Nanobody variants against a Nocardioidaceae carrier domain-containing protein

The target was a carrier domain-containing protein from Nocardioidaceae: MTIDTTEATLDRVGEAITDVIGPDHSAGTLTADTLLFGSLPELDSLALVELITVLEDRFGFEMDEDDINAEVFESVGSLAEYVGAQLG

The starting nanobody, numbered sequentially along its chain: EVQLQASGGGLVQAGGSLRLSCAASRSIFWILSRGWYRQAPGKQRELVASIKLLGRTEYPDSVKGRFAISRDNAENTVYLQMNSLKPEDTAVYYCNTKTITGEEFWGQGTQVTVSS

Structure prediction before any mutation:
Amino acid sequence: MTIDTTEATLDRVGEAITDVIGPDHSAGTLTADTLLFGSLPELDSLALVELITVLEDRFGFEMDEDDINAEVFESVGSLAEYVGAQLG
Amino acid sequence: EVQLQASGGGLVQAGGSLRLSCAASRSIFWILSRGWYRQAPGKQRELVASIKLLGRTEYPDSVKGRFAISRDNAENTVYLQMNSLKPEDTAVYYCNTKTITGEEFWGQGTQVTVSS
């Protein structure tokens, strides 16, 4: 059965973020519009490396360092869209 | 304001080794890359080594195999191990940090002098 992977991908990316920075993070409930810059001070460079590793492992892709930019990492939604594009 | 402090330079004989360090005065948010550059008198500043967020490194042919960049992410410090030094490596060495949002920070430099 094919399901809507965009919504499922968003939820799984949000879970990965929460697992990396802890459930008591400052952004509250994560949505597609939640900004990663400025909304999640817990997501520093070390946490960002960990998040990328978790995403690669859980979704089965290898992130290109050239794709590490402000557009991809702007929000939970933009990151989820990127991850979804890597699947397949 | 973030300040990068480069250290470890000095005078060394050809064939010798030095290890440079570059520490940030405070945590830098969302580092894309860190690097070392050098500038000899009358020459343009040139890249010597870089290390990106996920650990990928780059070196020009002039230093490849002799220099190694590394980092300690927990302490916001980057290092340059320089081996088999040559007189042509004589320069002021500057460390640099670039962020994902395009900010760029430079250290004041440390002098490396290699005598023959």
């Amino acid at each position: 059965m094919t399901i809507d992977t965009t919504e499922a991908t968003l939820d799984r990316v949000g879970e990965a973020i929460t697992d990396v920075i802890g459930p008591d993070h400052s952004a509250g409930t994560l949505t597609a519009d939640t900004l990663l810059f400025g909304s999640l001070p817990e997501l520093d460079s070390l946490a960002l490396v960990e998040l990328i590793t978790v995403l690669e492992d859980r979704f089965g892709f290898e992130m290109d360092e050239d794709d590490i930019n402000a557009e991809v990492f702007e929000s939970v939604g933009s990151l989820a869209e990127y991850v979804g594009a890597q699947l397949g | 304001e973030v300040q990068l402090q480069a250290s470890g330079g000095g005078l060394v004989q050809a064939g010798g080794s030095l290890r440079l360090s570059c520490a940030a005065s405070r945590s830098i948010f969302w580092i894309l890359s860190r690097g070392w550059y050098r500038q000899a008198p009358g020459k343009q500043r040139e890249l010597v080594a870089s290390i990106k967020l996920l650990g990928r490194t780059e070196y020009p042919d002039s230093v490849k195999g002799r220099f190694a960049i590394s980092r300690d992410n927990a302490e916001n410090t980057v290092y340059l191990q320089m081996n088999s030094l040559k007189p042509e490596d004589t320069a002021v060495y500057y460390c640099n940090t670039k962020t994902i949002t395009g900010e760029e920070f430079w250290g004041q430099g440390t002098q490396v002098t290699v005598s023959s």

All structures and binding effects here are computed predictions, not experimental measurements.

The first variant put methionine in place of Phe29, glutamine in place of Trp30 and proline in place of Ile31, all in the binder's CDR1. Both aromatics had rested against target Phe37, Leu43 and Asp44, with Trp30 also reaching Leu36, Leu48 and Phe73, and the backbone at 30 and 31 had hydrogen-bonded to target Ser45. The predicted effect was negative. Those Ser45 bonds disappeared and Gln30 covered less hydrophobic surface, either of which may have contributed.

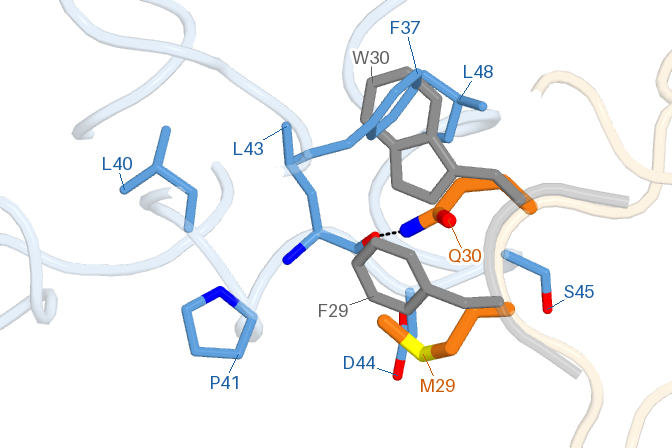
Substitutions to Gln30 and Met29 near target Phe37, Leu43 and Asp44, with old side chains gray, new ones orange and target residues blue. Each close-up shows one of several predicted models, with close polar atoms joined by dashes; the text goes by what most predictions agree on, which may be fewer bonds.

The starting design next received phenylalanine in place of Ile28 and Leu32, isoleucine in place of Phe29 and lysine in place of Arg56. Ile28 and Arg56 had only grazed target Ser45 and Glu65, respectively, while Leu32 lay against target Ile68. This variant ranked lower. Binder residues 28 and 29 gained backbone bonds to Ser45, but these apparently did not offset the loss of Phe29's packing and looser contact with Ile68.

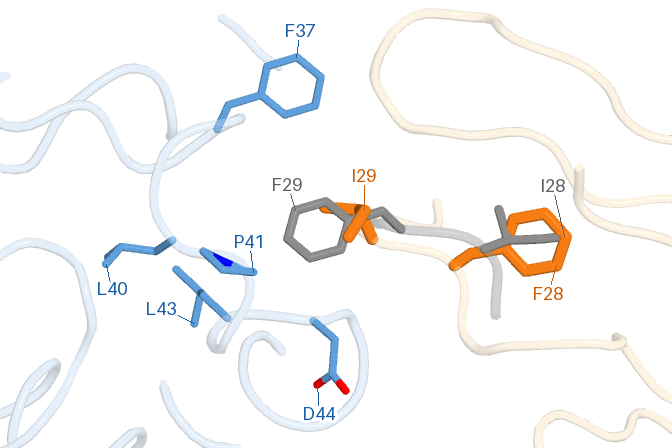
Substitutions to Ile29 and Phe28 near target Phe37, Leu43 and Asp44.

Another variant combined tyrosine in place of Phe29, arginine in place of Trp30, alanine in place of Ile31 and lysine in place of Arg56, again altering the aromatic pair beside target Phe37. It was predicted to bind more tightly and became the current lead. Arg30 hydrogen-bonded to the target backbone at Phe37, Leu40 and Leu43, and Tyr29 did so at Pro41. Ala31 kept the Ser45 bond, while Lys56 bonded through its backbone to target Glu65 and formed a salt bridge with Asp66. Donors suited to the target loop's carbonyls plausibly helped, though no substitution was isolated.

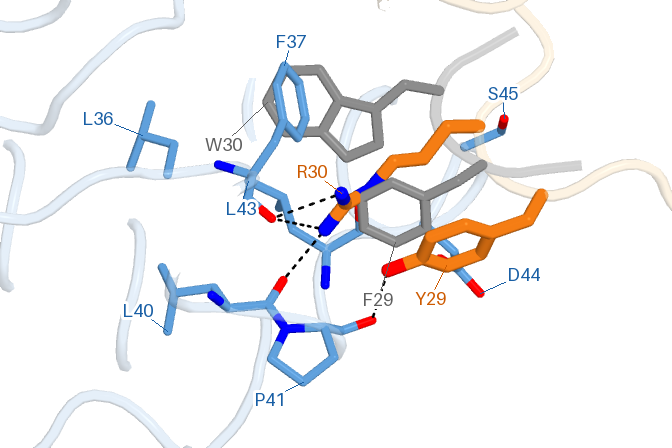
Substitutions to Arg30 and Tyr29 beside target Phe37, Leu40, Pro41 and Leu43.

In CDR3, phenylalanine was tried in place of Thr101, which had no persistent contact in the current lead. The substitution was predicted to be deleterious. The new ring lay against target Phe37, so the contacts did not explain the decline.

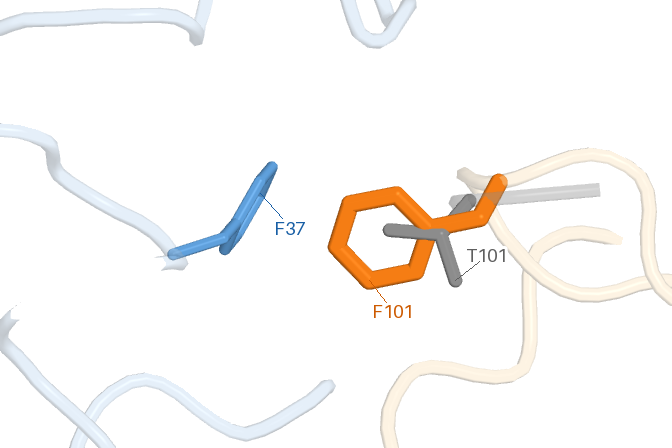
The substitution to Phe101 beside target Phe37.

A broader variant had threonine in place of Tyr29, serine in place of Leu32, phenylalanine in place of Leu53 and glycine in place of Lys56. On the target, Tyr29 had bonded to Pro41, Leu32 had brushed Ile68, Leu53 had contacted Leu48 and Val49, and Lys56 had engaged Glu65 and Asp66. It ranked far lower. No reliable binding arrangement emerged, and disturbing CDR1 and CDR2 together left the cause unclear.

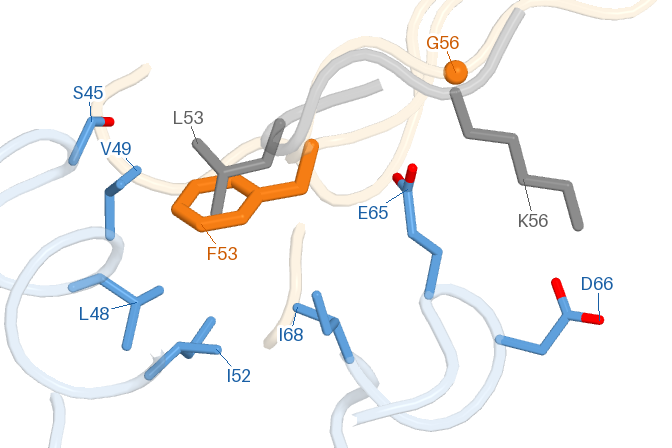
Substitutions to Phe53 and Gly56 near target Leu48, Val49, Glu65 and Asp66.

Serine was then placed alone in place of Lys52, a CDR2 residue that had lain against target Glu65 and paired with Asp66. This was expected to reduce affinity sharply. Ser52 hydrogen-bonded to Glu65, but the salt bridge went, as did the backbone bonds from binder residues 53, 54 and 56 to Glu65. Serine may have drawn that glutamate away from the CDR2 backbone.

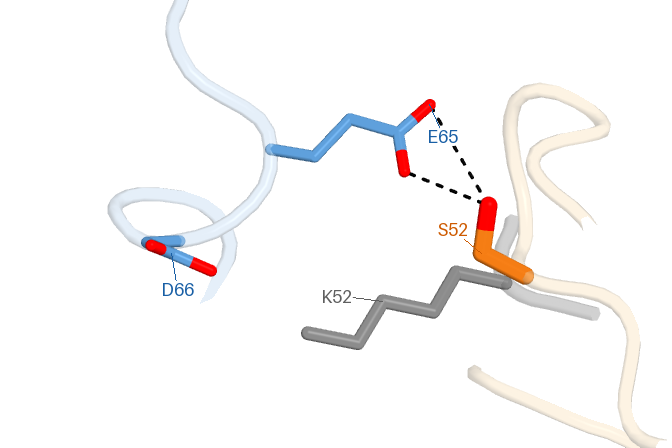
The substitution to Ser52 beside target Glu65 and Asp66.

The next variant carried leucine in place of Arg30, glycine in place of Lys52, isoleucine in place of Leu53 and threonine in place of Glu58. The first three had engaged the target's Phe37 loop, Asp66 and the Leu48–Val49 patch, respectively, while Glu58 had no lasting contact. The predicted effect was strongly negative. Leu30 made hydrophobic contacts but could not reproduce arginine's side-chain hydrogen bonds, a likely cost. Tyr29 also lost target Pro41, Ile53 retained only Val49, and both salt bridges to Asp66 vanished.

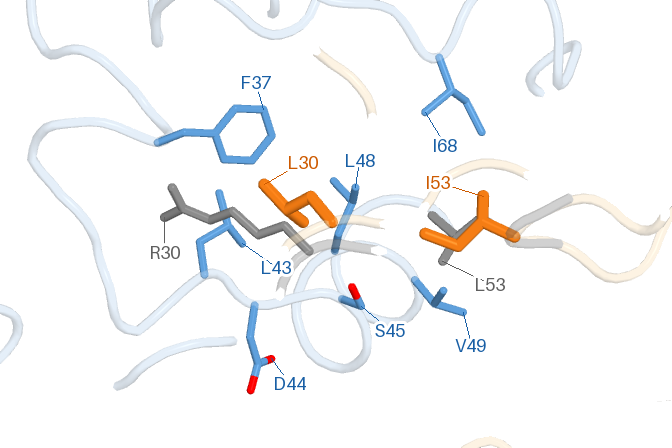
Substitutions to Leu30 and Ile53 near target Phe37, Leu48 and Val49.

Glycine in place of Lys52, the partner of target Asp66, was also combined with glycine in place of Ser27 and aspartate in place of Arg34, neither of which had steadily touched the target. The combination was predicted to be beneficial and became the current lead. Gly52 hardly met target Glu65, and the other new residues stayed out of contact, leaving the gain unexplained. Lys52's salt bridge was evidently dispensable here, and unlike the serine variant, this one preserved the CDR2 backbone bonds to Glu65.

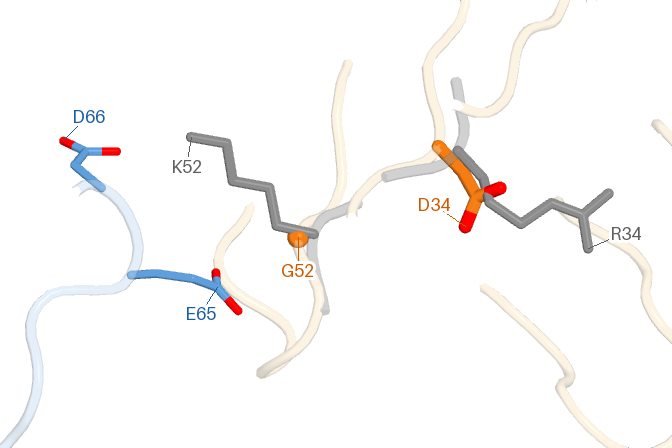
Substitutions to Gly52 and Asp34, with target Glu65 and Asp66.

Arginine in place of Ser33 altered a CDR1 position with no regular target contact. The substitution was predicted to be neutral and was not kept. Arg33 only skimmed target Glu65, probably too loosely for the opposite charges to matter.

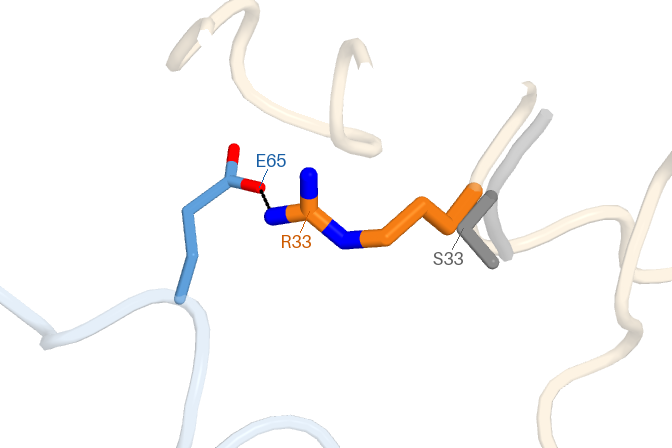
The substitution to Arg33 near target Glu65.

Isoleucine was next tried in place of Leu32, which sat against target Ile68. This was expected to enhance affinity, and the variant became the current lead. Ile32 itself touched target Leu48 and Ile68 only lightly, but binder Ile100 gained contact with Leu48 and Phe73, and Arg30 added a backbone bond to target Ser45. The beta-branched side chain may have helped its neighbors settle against the target.

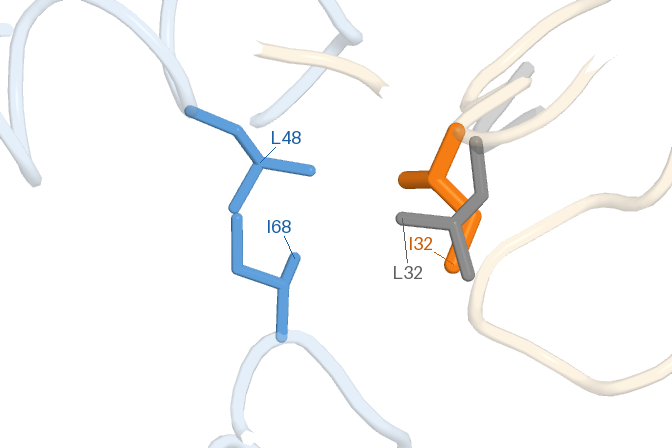
The substitution to Ile32 near target Leu48 and Ile68.

A further variant put leucine in place of Ile32, threonine in place of Leu54 and leucine in place of Thr101. Ile32 had made its light contacts, Leu54 had covered target Val49, Ile52, Glu65 and Ile68, and Thr101 by now rested on target Phe37. It was predicted to bind more weakly. Leu101 kept the Phe37 contact, while Thr54 added a hydrogen bond to Glu65 but abandoned the hydrophobic patch. That loss and the reversal at position 32 probably both counted.

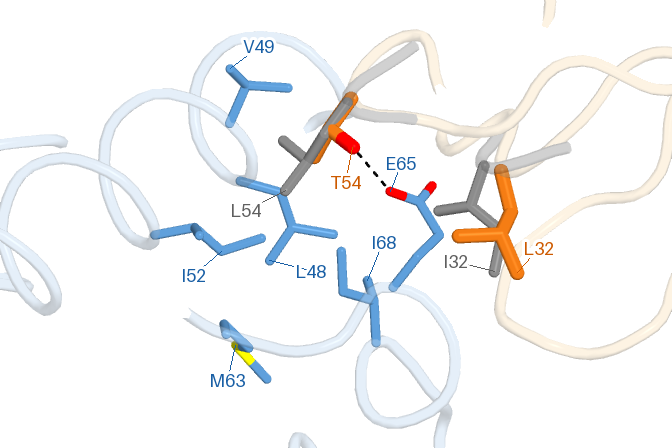
Substitutions to Thr54 and Leu32 near target Val49, Ile52, Glu65 and Ile68.

Tryptophan in place of Leu53 changed a residue that nestled against target Val49 and Ile68 and bonded through its backbone to Glu65. The substitution was predicted to be strongly deleterious. No dependable complex was modelled, suggesting that the indole was too bulky for this site.

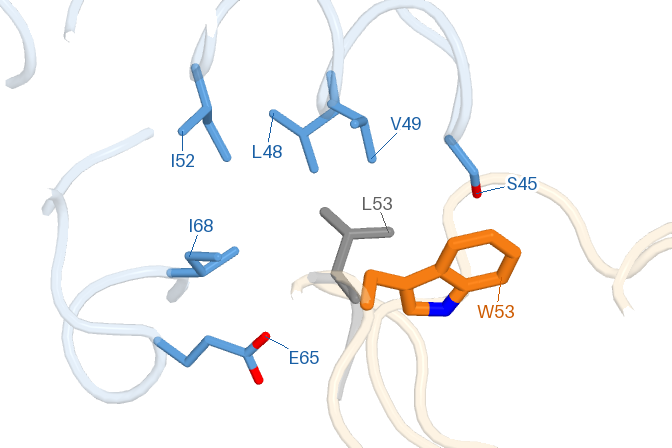
The substitution to Trp53 among target Leu48, Val49 and Ile68.

Lysine was tested in place of Arg30, whose side chain bonded to the target backbone at Phe37, Leu40 and Leu43. This variant ranked much lower. Lys30 retained the Phe37 packing and its backbone bond to Ser45, but none of the side-chain bonds. Positive charge alone seemed insufficient, probably because arginine's broad, flat guanidinium group can span carbonyls that lysine's amine cannot.

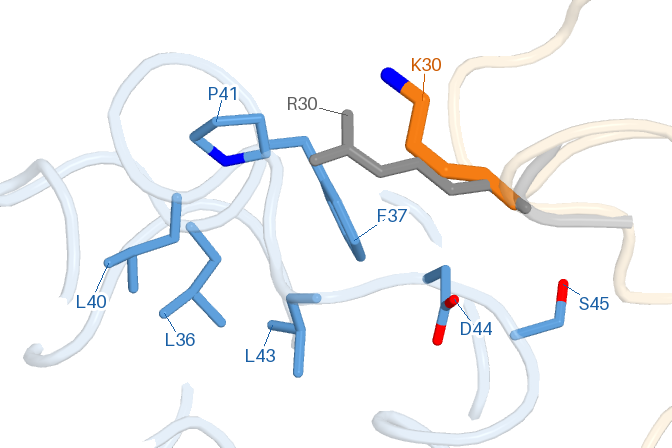
The substitution to Lys30 beside target Phe37, Leu40 and Leu43.

Isoleucine in place of Tyr29 was combined with glutamine in place of Leu53 and arginine in place of Gly55. Tyr29 had contacted target Pro41 and Asp44, Leu53 had met Val49 and Ile68, and Gly55's backbone had bonded to Glu65. A large drop in affinity was predicted. With no trustworthy structure to inspect, the missing hydroxyl, a polar group on the hydrophobic patch and crowding at position 55 all remained possible causes.

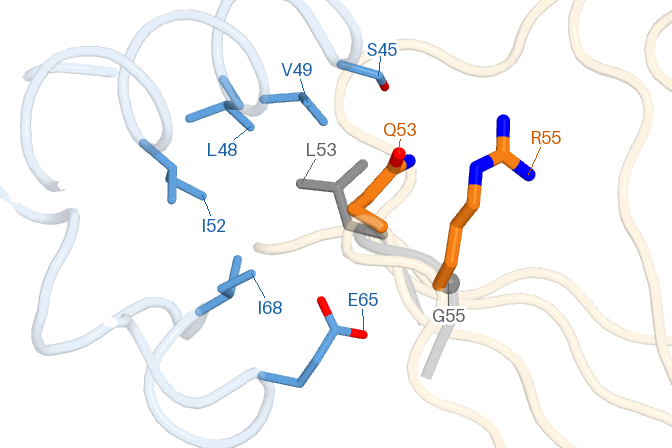
Substitutions to Gln53 and Arg55 near target Val49, Glu65 and Ile68.

Another variant had leucine in place of both Tyr29 and Arg30, isoleucine in place of Leu53 and threonine in place of Glu58. The first two had bonded to the target's Phe37 loop, Leu53 had contacted Val49 and Ile68, and Glu58 sat near the like-charged target Asp66. It was predicted to bind far more weakly. Ile53 kept leucine's contacts and Thr58 removed the charge pairing, but neither new leucine could supply side-chain hydrogen bonds, the likeliest reason for the fall.

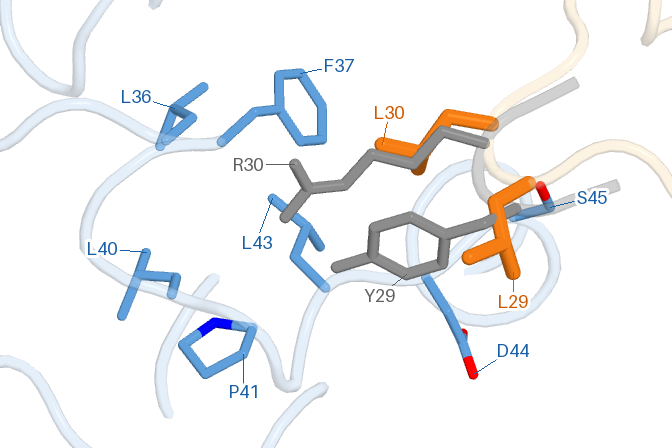
Substitutions to Leu30 and Leu29 near target Phe37, Pro41 and Asp44.

Serine in place of Thr101 removed a methyl group from a residue touching target Phe37. The predicted effect was strongly negative. Ser101 lost that contact, binder Ile100 lost target Leu48, and Leu53 lost its bond to target Glu65. Since phenylalanine had also fared worse here, threonine's compact, branched shape may have mattered more than contact alone.

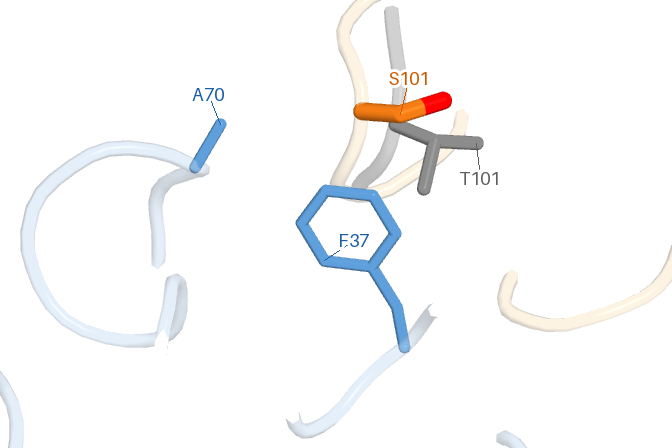
The substitution to Ser101 near target Phe37 and Ala70.

The best design was the Ile32 variant, which also carried Gly27, Tyr29, Arg30, Ala31, Asp34, Gly52 and Lys56. It ranked far higher than the start, with a confidently predicted interface: EVQLQASGGGLVQAGGSLRLSCAASRGIYRAISDGWYRQAPGKQRELVASIGLLGKTEYPDSVKGRFAISRDNAENTVYLQMNSLKPEDTAVYYCNTKTITGEEFWGQGTQVTVSS

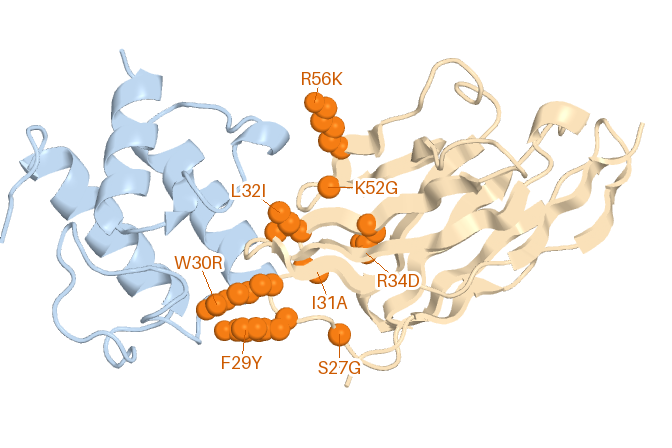
The whole final complex, with the target pale blue, the binder pale orange and side chains that differ from the start as orange spheres.

For this target, the predictions favor hydrogen-bond donors facing the loop from Phe37 to Leu43, above all arginine at binder position 30, accompanied by tyrosine at 29. They favor binder backbone bonds to target Ser45 from positions 30 and 31, and to Glu65 from 53 through 56. The target's hydrophobic surface around Leu48, Val49, Ile52, Ile68 and Phe73 appears to suit medium aliphatic side chains, namely binder Leu53, Leu54 and Ile100, supported by Ile32, with Thr101 beside target Phe37. The predictions argue against lysine at 30, serine at 52, tryptophan at 53, and serine or phenylalanine at 101. Variants with leucine at 30 or polar residues at 53 or 54 also ranked lower, though only in combination with other substitutions.